# Side-chain replacements in a minibinder against the Der KH-like domain

The target was the KH-like domain of the GTPase Der from *Karelsulcia muelleri*.

Target sequence: LRIKTSLLNKIILPILNKNPHPSINGKLITIKYCSQIQTYNPQFIFFTNYPNNIKESYKRFIENNIREKFNFTGIPIKILFRLK

Starting binder: SLLDPKAKKNYDKFISLAKQIKEAKGKSAELQIDARVALMAMVENMKEKGLSKKQIREVGKETEKEARKILKGIGMDDFVDDLMDYVEFAVNN

Predicted complex (target, then binder):
């Protein structure tokens, strides 16, 4: 199952903006853009200003929303973070 | 050309990575990520330089044409479609 980048951002980014990652050490952490990588198992890359500071609980929050919004129940998915 | 030196550097990096994706037959997630990063940097350079939405879309169309040419025959049309969706997203945001 492949999700167009425009649809992914239209659905997921507003959820993340309404539920932002907590600040860490005074740093405002934002997710700017996301995309699905064309691989055998679905992989999603999120571009953020602080890719190494994303809490595991927030990673699970993102994963749960992807599974819920796009019906990936029972399918292994991987979430990656890169600097933007 | 609409590409200043920074944008041109990132365009050339994107083209080089597209050729590497072709050589890897589209099977490298890391190459796909690197190519997206290069394209994103190119678009950001154009926005910083003050290019209009129309100018950025024009560069995007030329980039799309070249990427499809390089990646012909290995099932990467959806990857190129996603890159062009990014260009449209970036133009509007």
């Amino acid at each position: 199952l492949r999700i167009k980048t425009s649809l992914l951002n239209k659905i997921i980014l507003p959820i993340l903006n309404k539920n932002p990652h907590p600040s860490i050490n005074g740093k405002l952490i934002t997710i700017k853009y996301c995309s699905q990588i064309q691989t055998y198992n679905p992989q999603f890359i999120f571009f953020t200003n602080y890719p190494n500071n994303i809490k595991e609980s927030y990673k699970r929050f993102i994963e749960n929303n992807i599974r819920e919004k796009f019906n990936f129940t029972g399918i292994p998915i991987k979430i990656l973070f890169r600097l933007k | 050309s609409l590409l200043d030196p920074k944008a041109k550097k990132n365009y050339d990096k994107f083209i080089s990575l597209a050729k590497q994706i072709k050589e890897a037959k589209g099977k490298s997630a890391e190459l796909q990520i690197d190519a997206r990063v290069a394209l994103m940097a190119m678009v950001e350079n154009m926005k910083e330089k003050g290019l209009s939405k129309k100018q950025i879309r024009e560069v995007g169309k030329e980039t799309e044409k070249e990427a499809r040419k390089i990646l012909k025959g290995i099932g990467m049309d959806d990857f190129v479609d996603d890159l062009m969706d990014y260009v449209e997203f970036a133009v509007n945001n």

All structures and outcomes were computed rather than measured, with each effect judged by comparing how the predicted interfaces scored.

## 1. E30F+Y86N+F89Y

E30F+Y86N+F89Y scored far below the starting binder, which served as the initial reference. Binder Glu30, on helix 2, had formed a salt bridge with target Arg82. On helix 4, Tyr86 and Phe89 had rested against target Tyr33, with Phe89 also reaching Asn9 and Leu13. The new design could not be placed reliably, so the lost charge and the disturbed aromatic packing were both plausible causes.

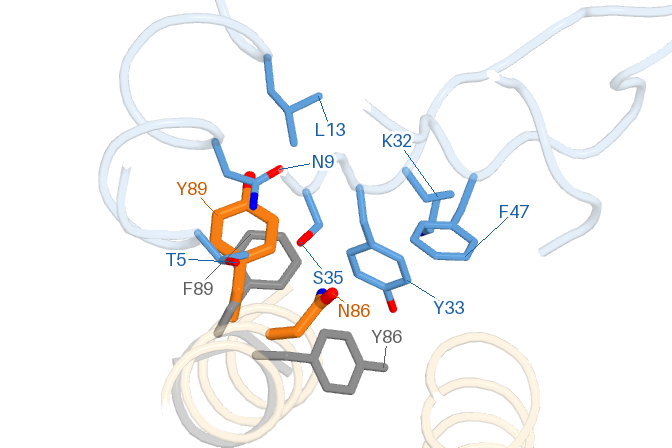
F89Y and Y86N, with old side chains in gray, new ones in orange, and target residues including Asn9, Leu13 and Tyr33 in blue. Dashes in these pictures mark polar contacts in a single prediction; a bond that most other predictions lack is treated as absent in the text.

## 2. A18V

A18V left predicted binding essentially unchanged and was not kept. Neither alanine nor the bulkier valine at this helix 1 position made a persistent contact with the target.

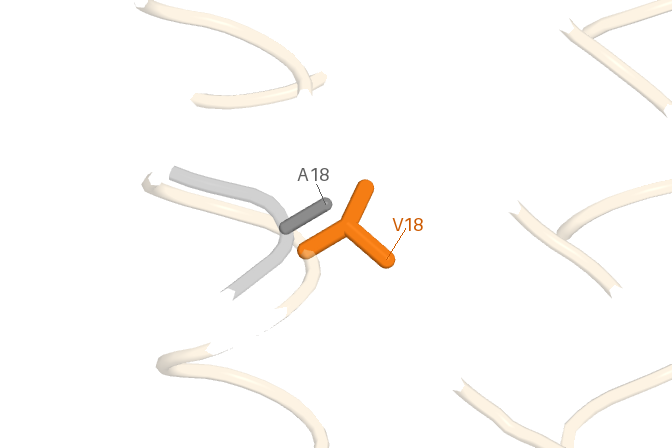
A18V, with no target residue near enough to draw.

## 3. A29L+E44A+D78Q

With A29L+E44A+D78Q, predicted binding was weaker. In the reference, binder Ala29 on helix 2 had grazed target Ile37 and Thr39, Glu44 on the same helix had paired with target Lys84, and Asp78 on helix 4 had lain against target Arg2. Removing acids beside basic residues may have hurt, but there was no dependable model of the complex, and the replacements could not be separated.

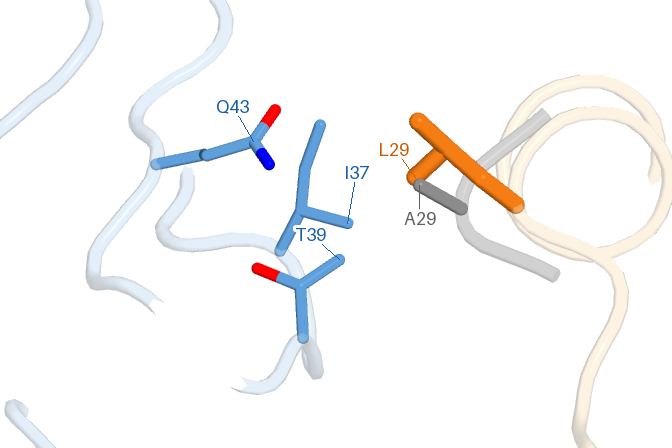
A29L beside target Ile37, Thr39 and Gln43.

## 4. E44H+D82R+D85L

E44H+D82R+D85L fell far below the reference. On binder helix 4, Asp82 had made a salt bridge to target Arg2 and hydrogen bonds to Thr5, while Asp85 had touched target Ser6. Arginine at 82 would be expected to repel Arg2, and histidine at 44 removed the charge facing target Lys84. Either could have contributed, though the binder's placement was too uncertain to tell.

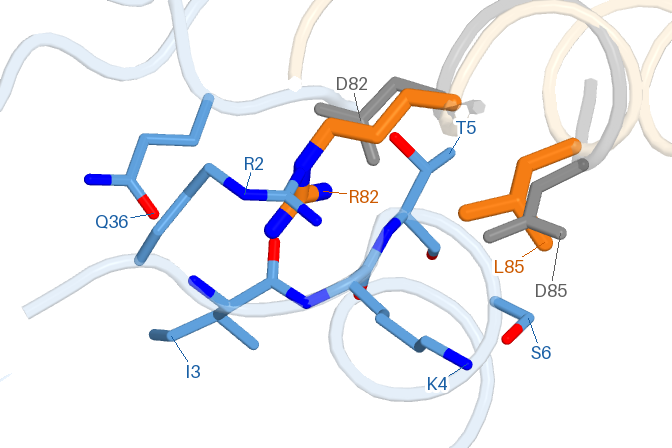
D82R and D85L laid onto the reference pose, near target Arg2, Thr5 and Ser6.

## 5. D4N+A18V+V91I

D4N+A18V+V91I weakened predicted binding and gave no trustworthy complex. These binder positions, in a loop, helix 1 and helix 4 respectively, had not engaged the target consistently, so the contacts offered no explanation.

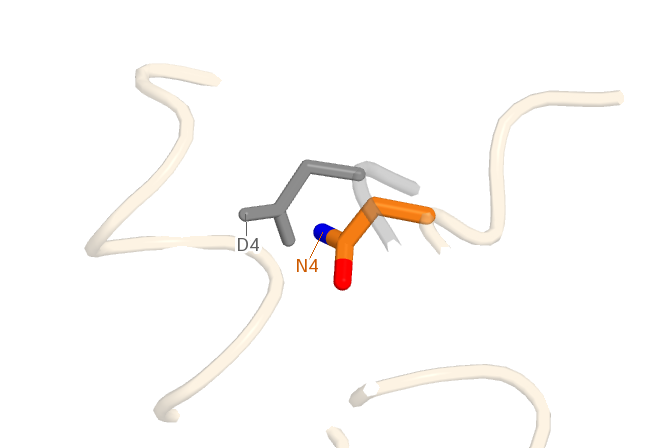
D4N, with no target residue within drawing range.

## 6. E23A

E23A scored level with the reference, which remained the starting binder. This helix 1 position had no lasting target contact before or after, and its charge appeared dispensable.

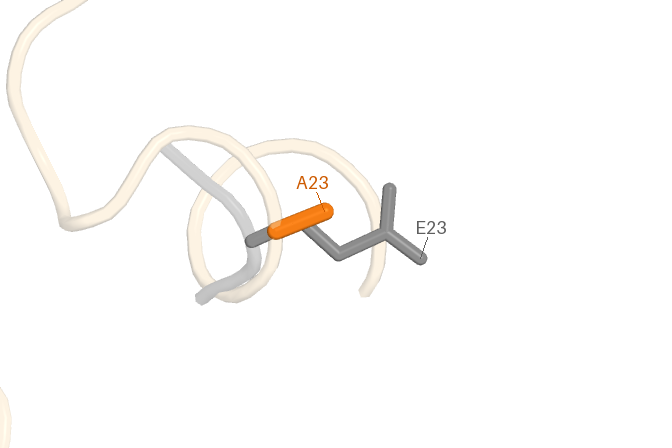
E23A, too far from the target for any of its residues to appear.

## 7. E44D

E44D made predicted binding much stronger, and this design became the reference. Aspartate kept the salt bridge to target Lys84 with a side chain one methylene shorter. The new contacts appeared on binder helix 4: Asp85 hydrogen-bonded to the backbone of target Ser6, and Tyr86 gained a backbone hydrogen bond with target Tyr33 and a hydrogen bond to Lys84. The shorter acid may have let the binder settle more favorably while preserving the charge pair.

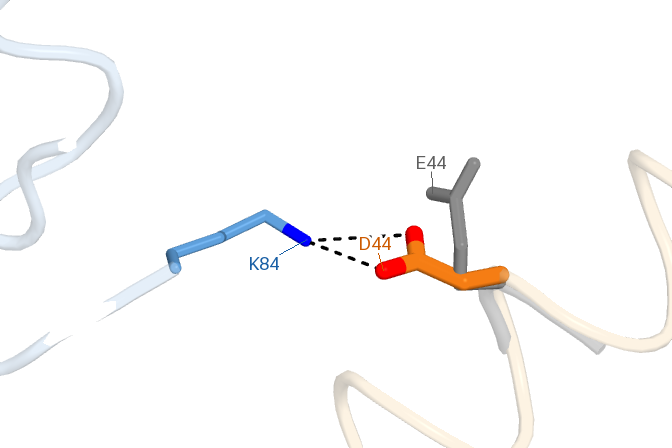
E44D opposite target Lys84.

## 8. D82N

Predicted binding was much weaker after D82N, and the binder no longer had a well-defined position. Its Asp82 had paired with target Arg2 and hydrogen-bonded to Thr5. Asparagine has nearly the same shape and can still form hydrogen bonds, so this single replacement pointed to the negative charge as the important feature.

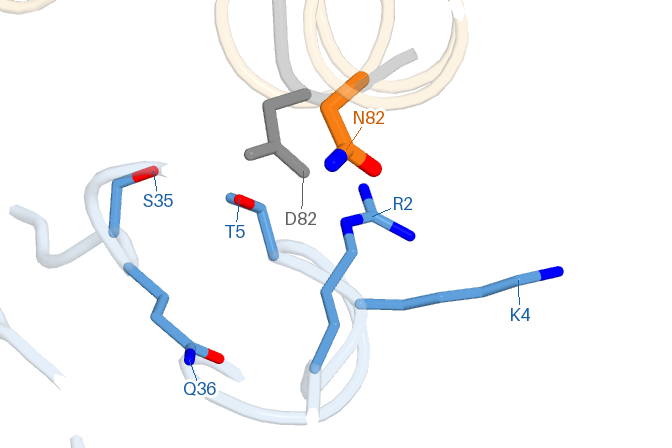
D82N superimposed on the reference pose, near target Arg2, Lys4 and Thr5.

## 9. A18V+D44E+R57K

A18V+D44E+R57K scored far below the reference. Binder Glu44 still paired with target Lys84, but Tyr86 lost its hydrogen bonds to target Tyr33 and Lys84, and Asp78 lost its backbone hydrogen bond with target Arg2. Positions 18 and 57, the latter on helix 3, stayed outside the interface. The return to glutamate was therefore the likeliest cause, mirroring design 7.

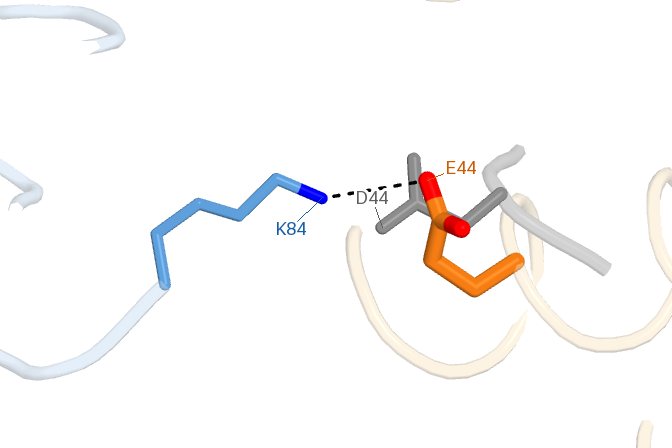
D44E opposite target Lys84.

## 10. L3M+F14L+A18V

L3M+F14L+A18V scored far above the reference and took its place, carrying Asp44 along. Neither position 3, in a loop, nor 14 and 18, on helix 1, held a steady target contact before or after.

Elsewhere, binder Arg36 gained packing against target Phe47, Met40 against target Tyr33, and Met76 against target Gln38. Binder Asp82 stopped packing against target Thr5, and Tyr86 gave up its hydrogen bond to target Lys84. Repacking within the binder may have adjusted its binding face. No single replacement could be credited, although A18V alone had been neutral in the starting binder.

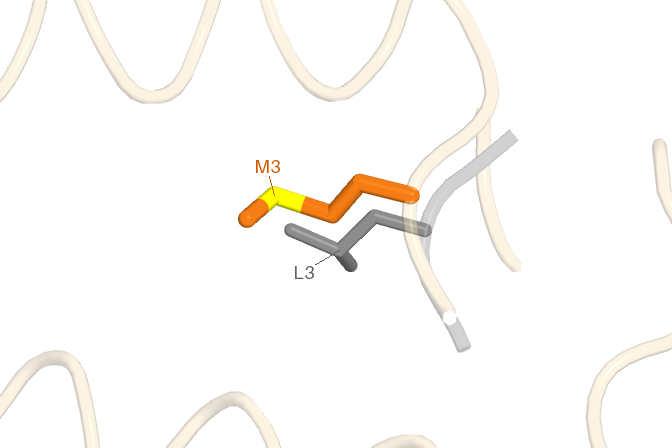
L3M, with no target residue close enough to show.

## 11. I33W+D82V+D85P

I33W+D82V+D85P sharply weakened predicted binding, leaving no credible pose. Binder Ile33, on helix 2, had fitted against target Ile37 and Arg82, where tryptophan may have been too large. Valine at 82 could not reproduce the polar contacts with target Arg2 and Thr5, and proline at 85 risked distorting helix 4 beside target Thr5 and Ser6. Their individual shares were unresolved.

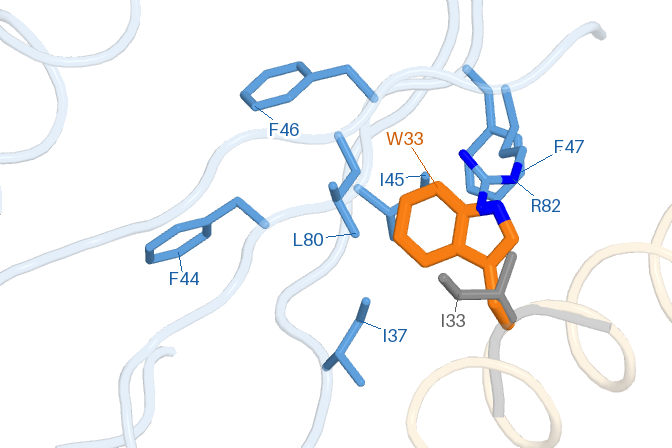
I33W overlaid on the reference pose, among target Ile37, Ile45, Phe47 and Arg82.

## 12. D85E

D85E made no appreciable difference to predicted binding, and the reference kept aspartate. The longer acid still lay against target Thr5 and hydrogen-bonded to the Ser6 backbone, now reaching the Thr5 backbone too. Binder Glu30 also regained its salt bridge with target Arg82. Added polar contacts thus brought no clear gain, perhaps because they replaced equally good interactions with water.

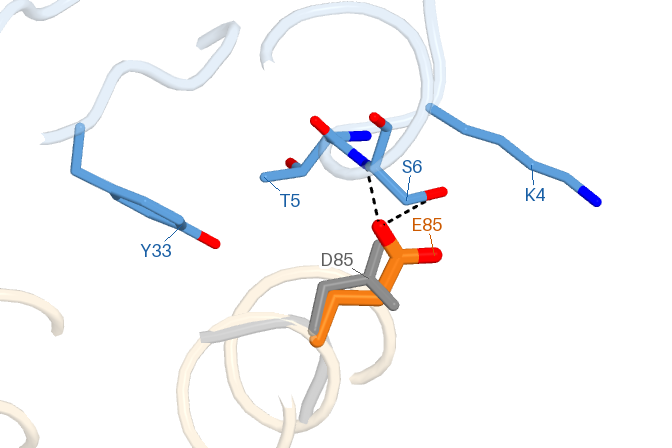
D85E near target Lys4, Thr5, Ser6 and Tyr33.

## 13. D44L

D44L dropped the design far below the reference. Leucine is branched like aspartate but uncharged, and it lost the salt bridge to target Lys84 without finding another partner. Contacts gained between binder Glu30 and target Arg82, and between binder Arg36 and target Ile37, evidently did not compensate. Position 44 seemed to need charge as well as short reach.

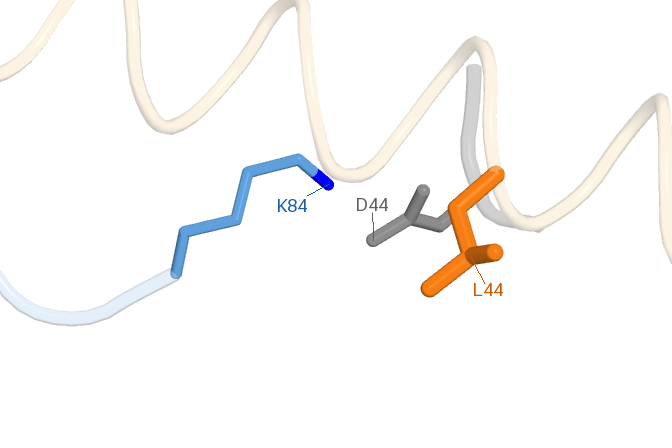
D44L opposite target Lys84.

## 14. G75Q+D82Q+D85T

Predicted binding was far weaker for G75Q+D82Q+D85T. Binder loop residue 75 retained its backbone hydrogen bond with target Gln38. Gln82 bonded to target Ser35 and the Gln36 backbone instead of Arg2 and Thr5, while Thr85 touched target Thr5 and Ser6 without the earlier hydrogen bond. Binder Asp78 also lost its packing and backbone hydrogen bond with Arg2. A loosened hold on that arginine would fit design 8, though this combination did not isolate it.

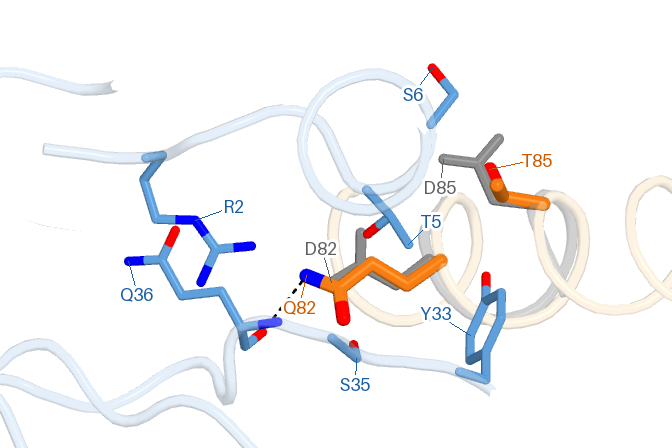
D82Q and D85T near target Arg2, Thr5, Ser6, Ser35 and Gln36.

## 15. I33L

I33L scored far below the reference. Leucine stayed against target Arg82 but exchanged Ile37 for Ile45 and Phe47, while binder Arg36 shifted the other way, from Phe47 to Ile37. Binder Gly75 and Met76 lost their contacts with target Gln38. Since leucine and isoleucine are isomers, the fit against these target strands probably depended on where the side chain branched.

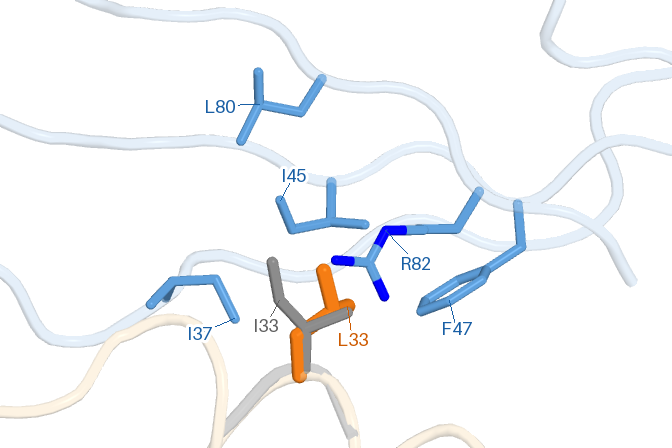
I33L among target Ile37, Ile45, Phe47, Leu80 and Arg82.

## 16. Q32H

Q32H gave weaker predicted binding. Histidine at this helix 2 position still lay against target Ile37 and Gln38, but lacked glutamine's hydrogen bond to the Gln38 backbone. Binder Gly75, Met76 and Phe79 also lost contacts with Gln38. The flexible amide may have secured this target loop in a way the rigid ring could not.

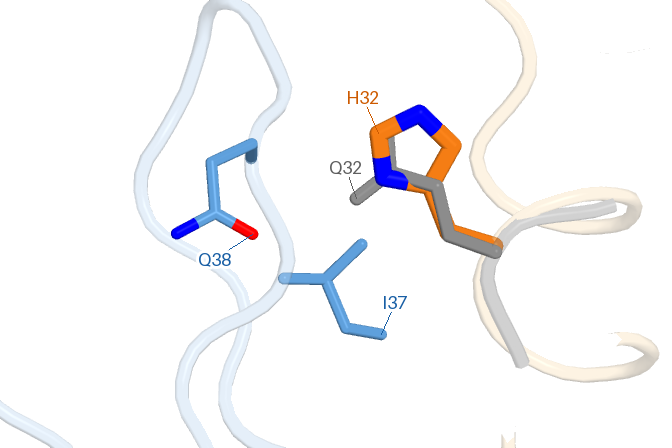
Q32H beside target Ile37 and Gln38.

## 17. R36F+M40R+Y86F

R36F+M40R+Y86F came out far below the reference. On binder helix 2, Phe36 packed against target Ser35, Ile37 and Phe47 but could not supply arginine's hydrogen bonds to Ser35 and the Gln36 backbone. Arg40 gave up methionine's contacts with target Tyr33 and Phe47 and put a positive charge next to Lys84.

Binder Phe86 touched target Tyr33 and Phe47 without the former backbone hydrogen bond. Binder Gly75, Met76 and Phe79 lost contacts with target Gln38, although Asp82 gained a hydrogen bond there. Charge repulsion and lost hydrogen bonding were both reasonable explanations.

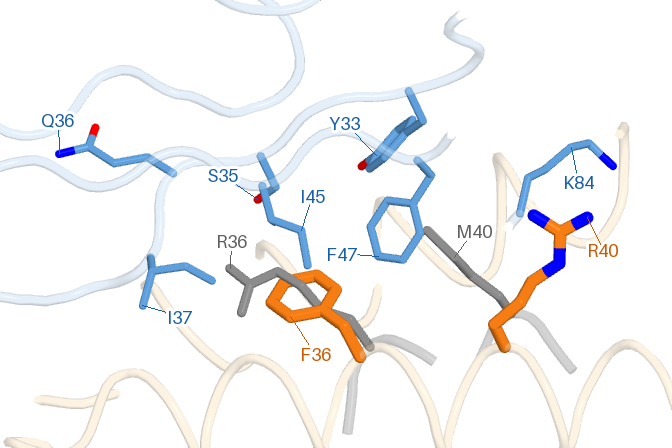
R36F and M40R near target Tyr33, Ser35, Ile37, Phe47 and Lys84.

## What the predictions favor

The best design overall was design 10, which carried L3M+F14L+A18V+E44D. It scored far above the starting binder and had a confidently predicted interface.

Final binder: SLMDPKAKKNYDKLISLVKQIKEAKGKSAELQIDARVALMAMVDNMKEKGLSKKQIREVGKETEKEARKILKGIGMDDFVDDLMDYVEFAVNN

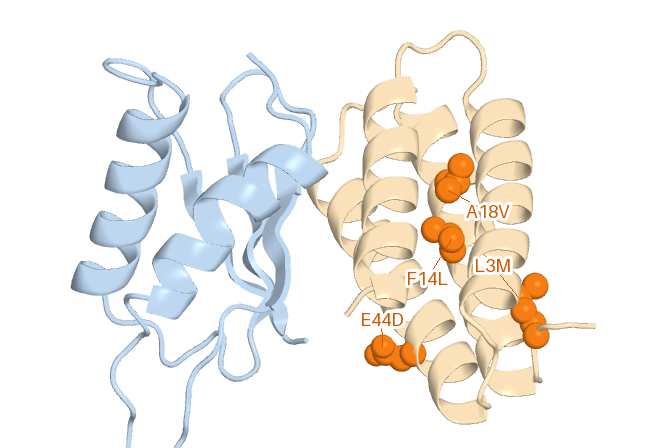
The final complex, with the target in pale blue, the binder in pale orange, and side chains that differ from the start as orange spheres.

Binder helices 2 and 4 carried most of the interface. The predictions most clearly favored short acids facing the target's basic residues: Asp44 opposite Lys84, and Asp82, supported by Asp78, opposite Arg2. Position 85 accepted either aspartate or glutamate.

Around target Ile37 and Gln38, they favored a β-branched isoleucine at binder position 33 and a hydrogen-bonding glutamine at 32. Binder Arg36 bonded to target Ser35 and Gln36, while Met40, Tyr86 and Phe89 covered the target's hydrophobic surface around Tyr33, Phe47 and Leu13. These latter binder residues were changed only in combinations, so their individual requirements were less certain. Away from the interface, Met3, Leu14 and Val18 were favored as a set.

The predictions argued against neutralizing binder position 44 or 82, lengthening the acid at 44, altering the branching at 33, or giving up the amide at 32. More tentatively, they disfavored positive charges near target Arg2 or Lys84 and proline within helix 4.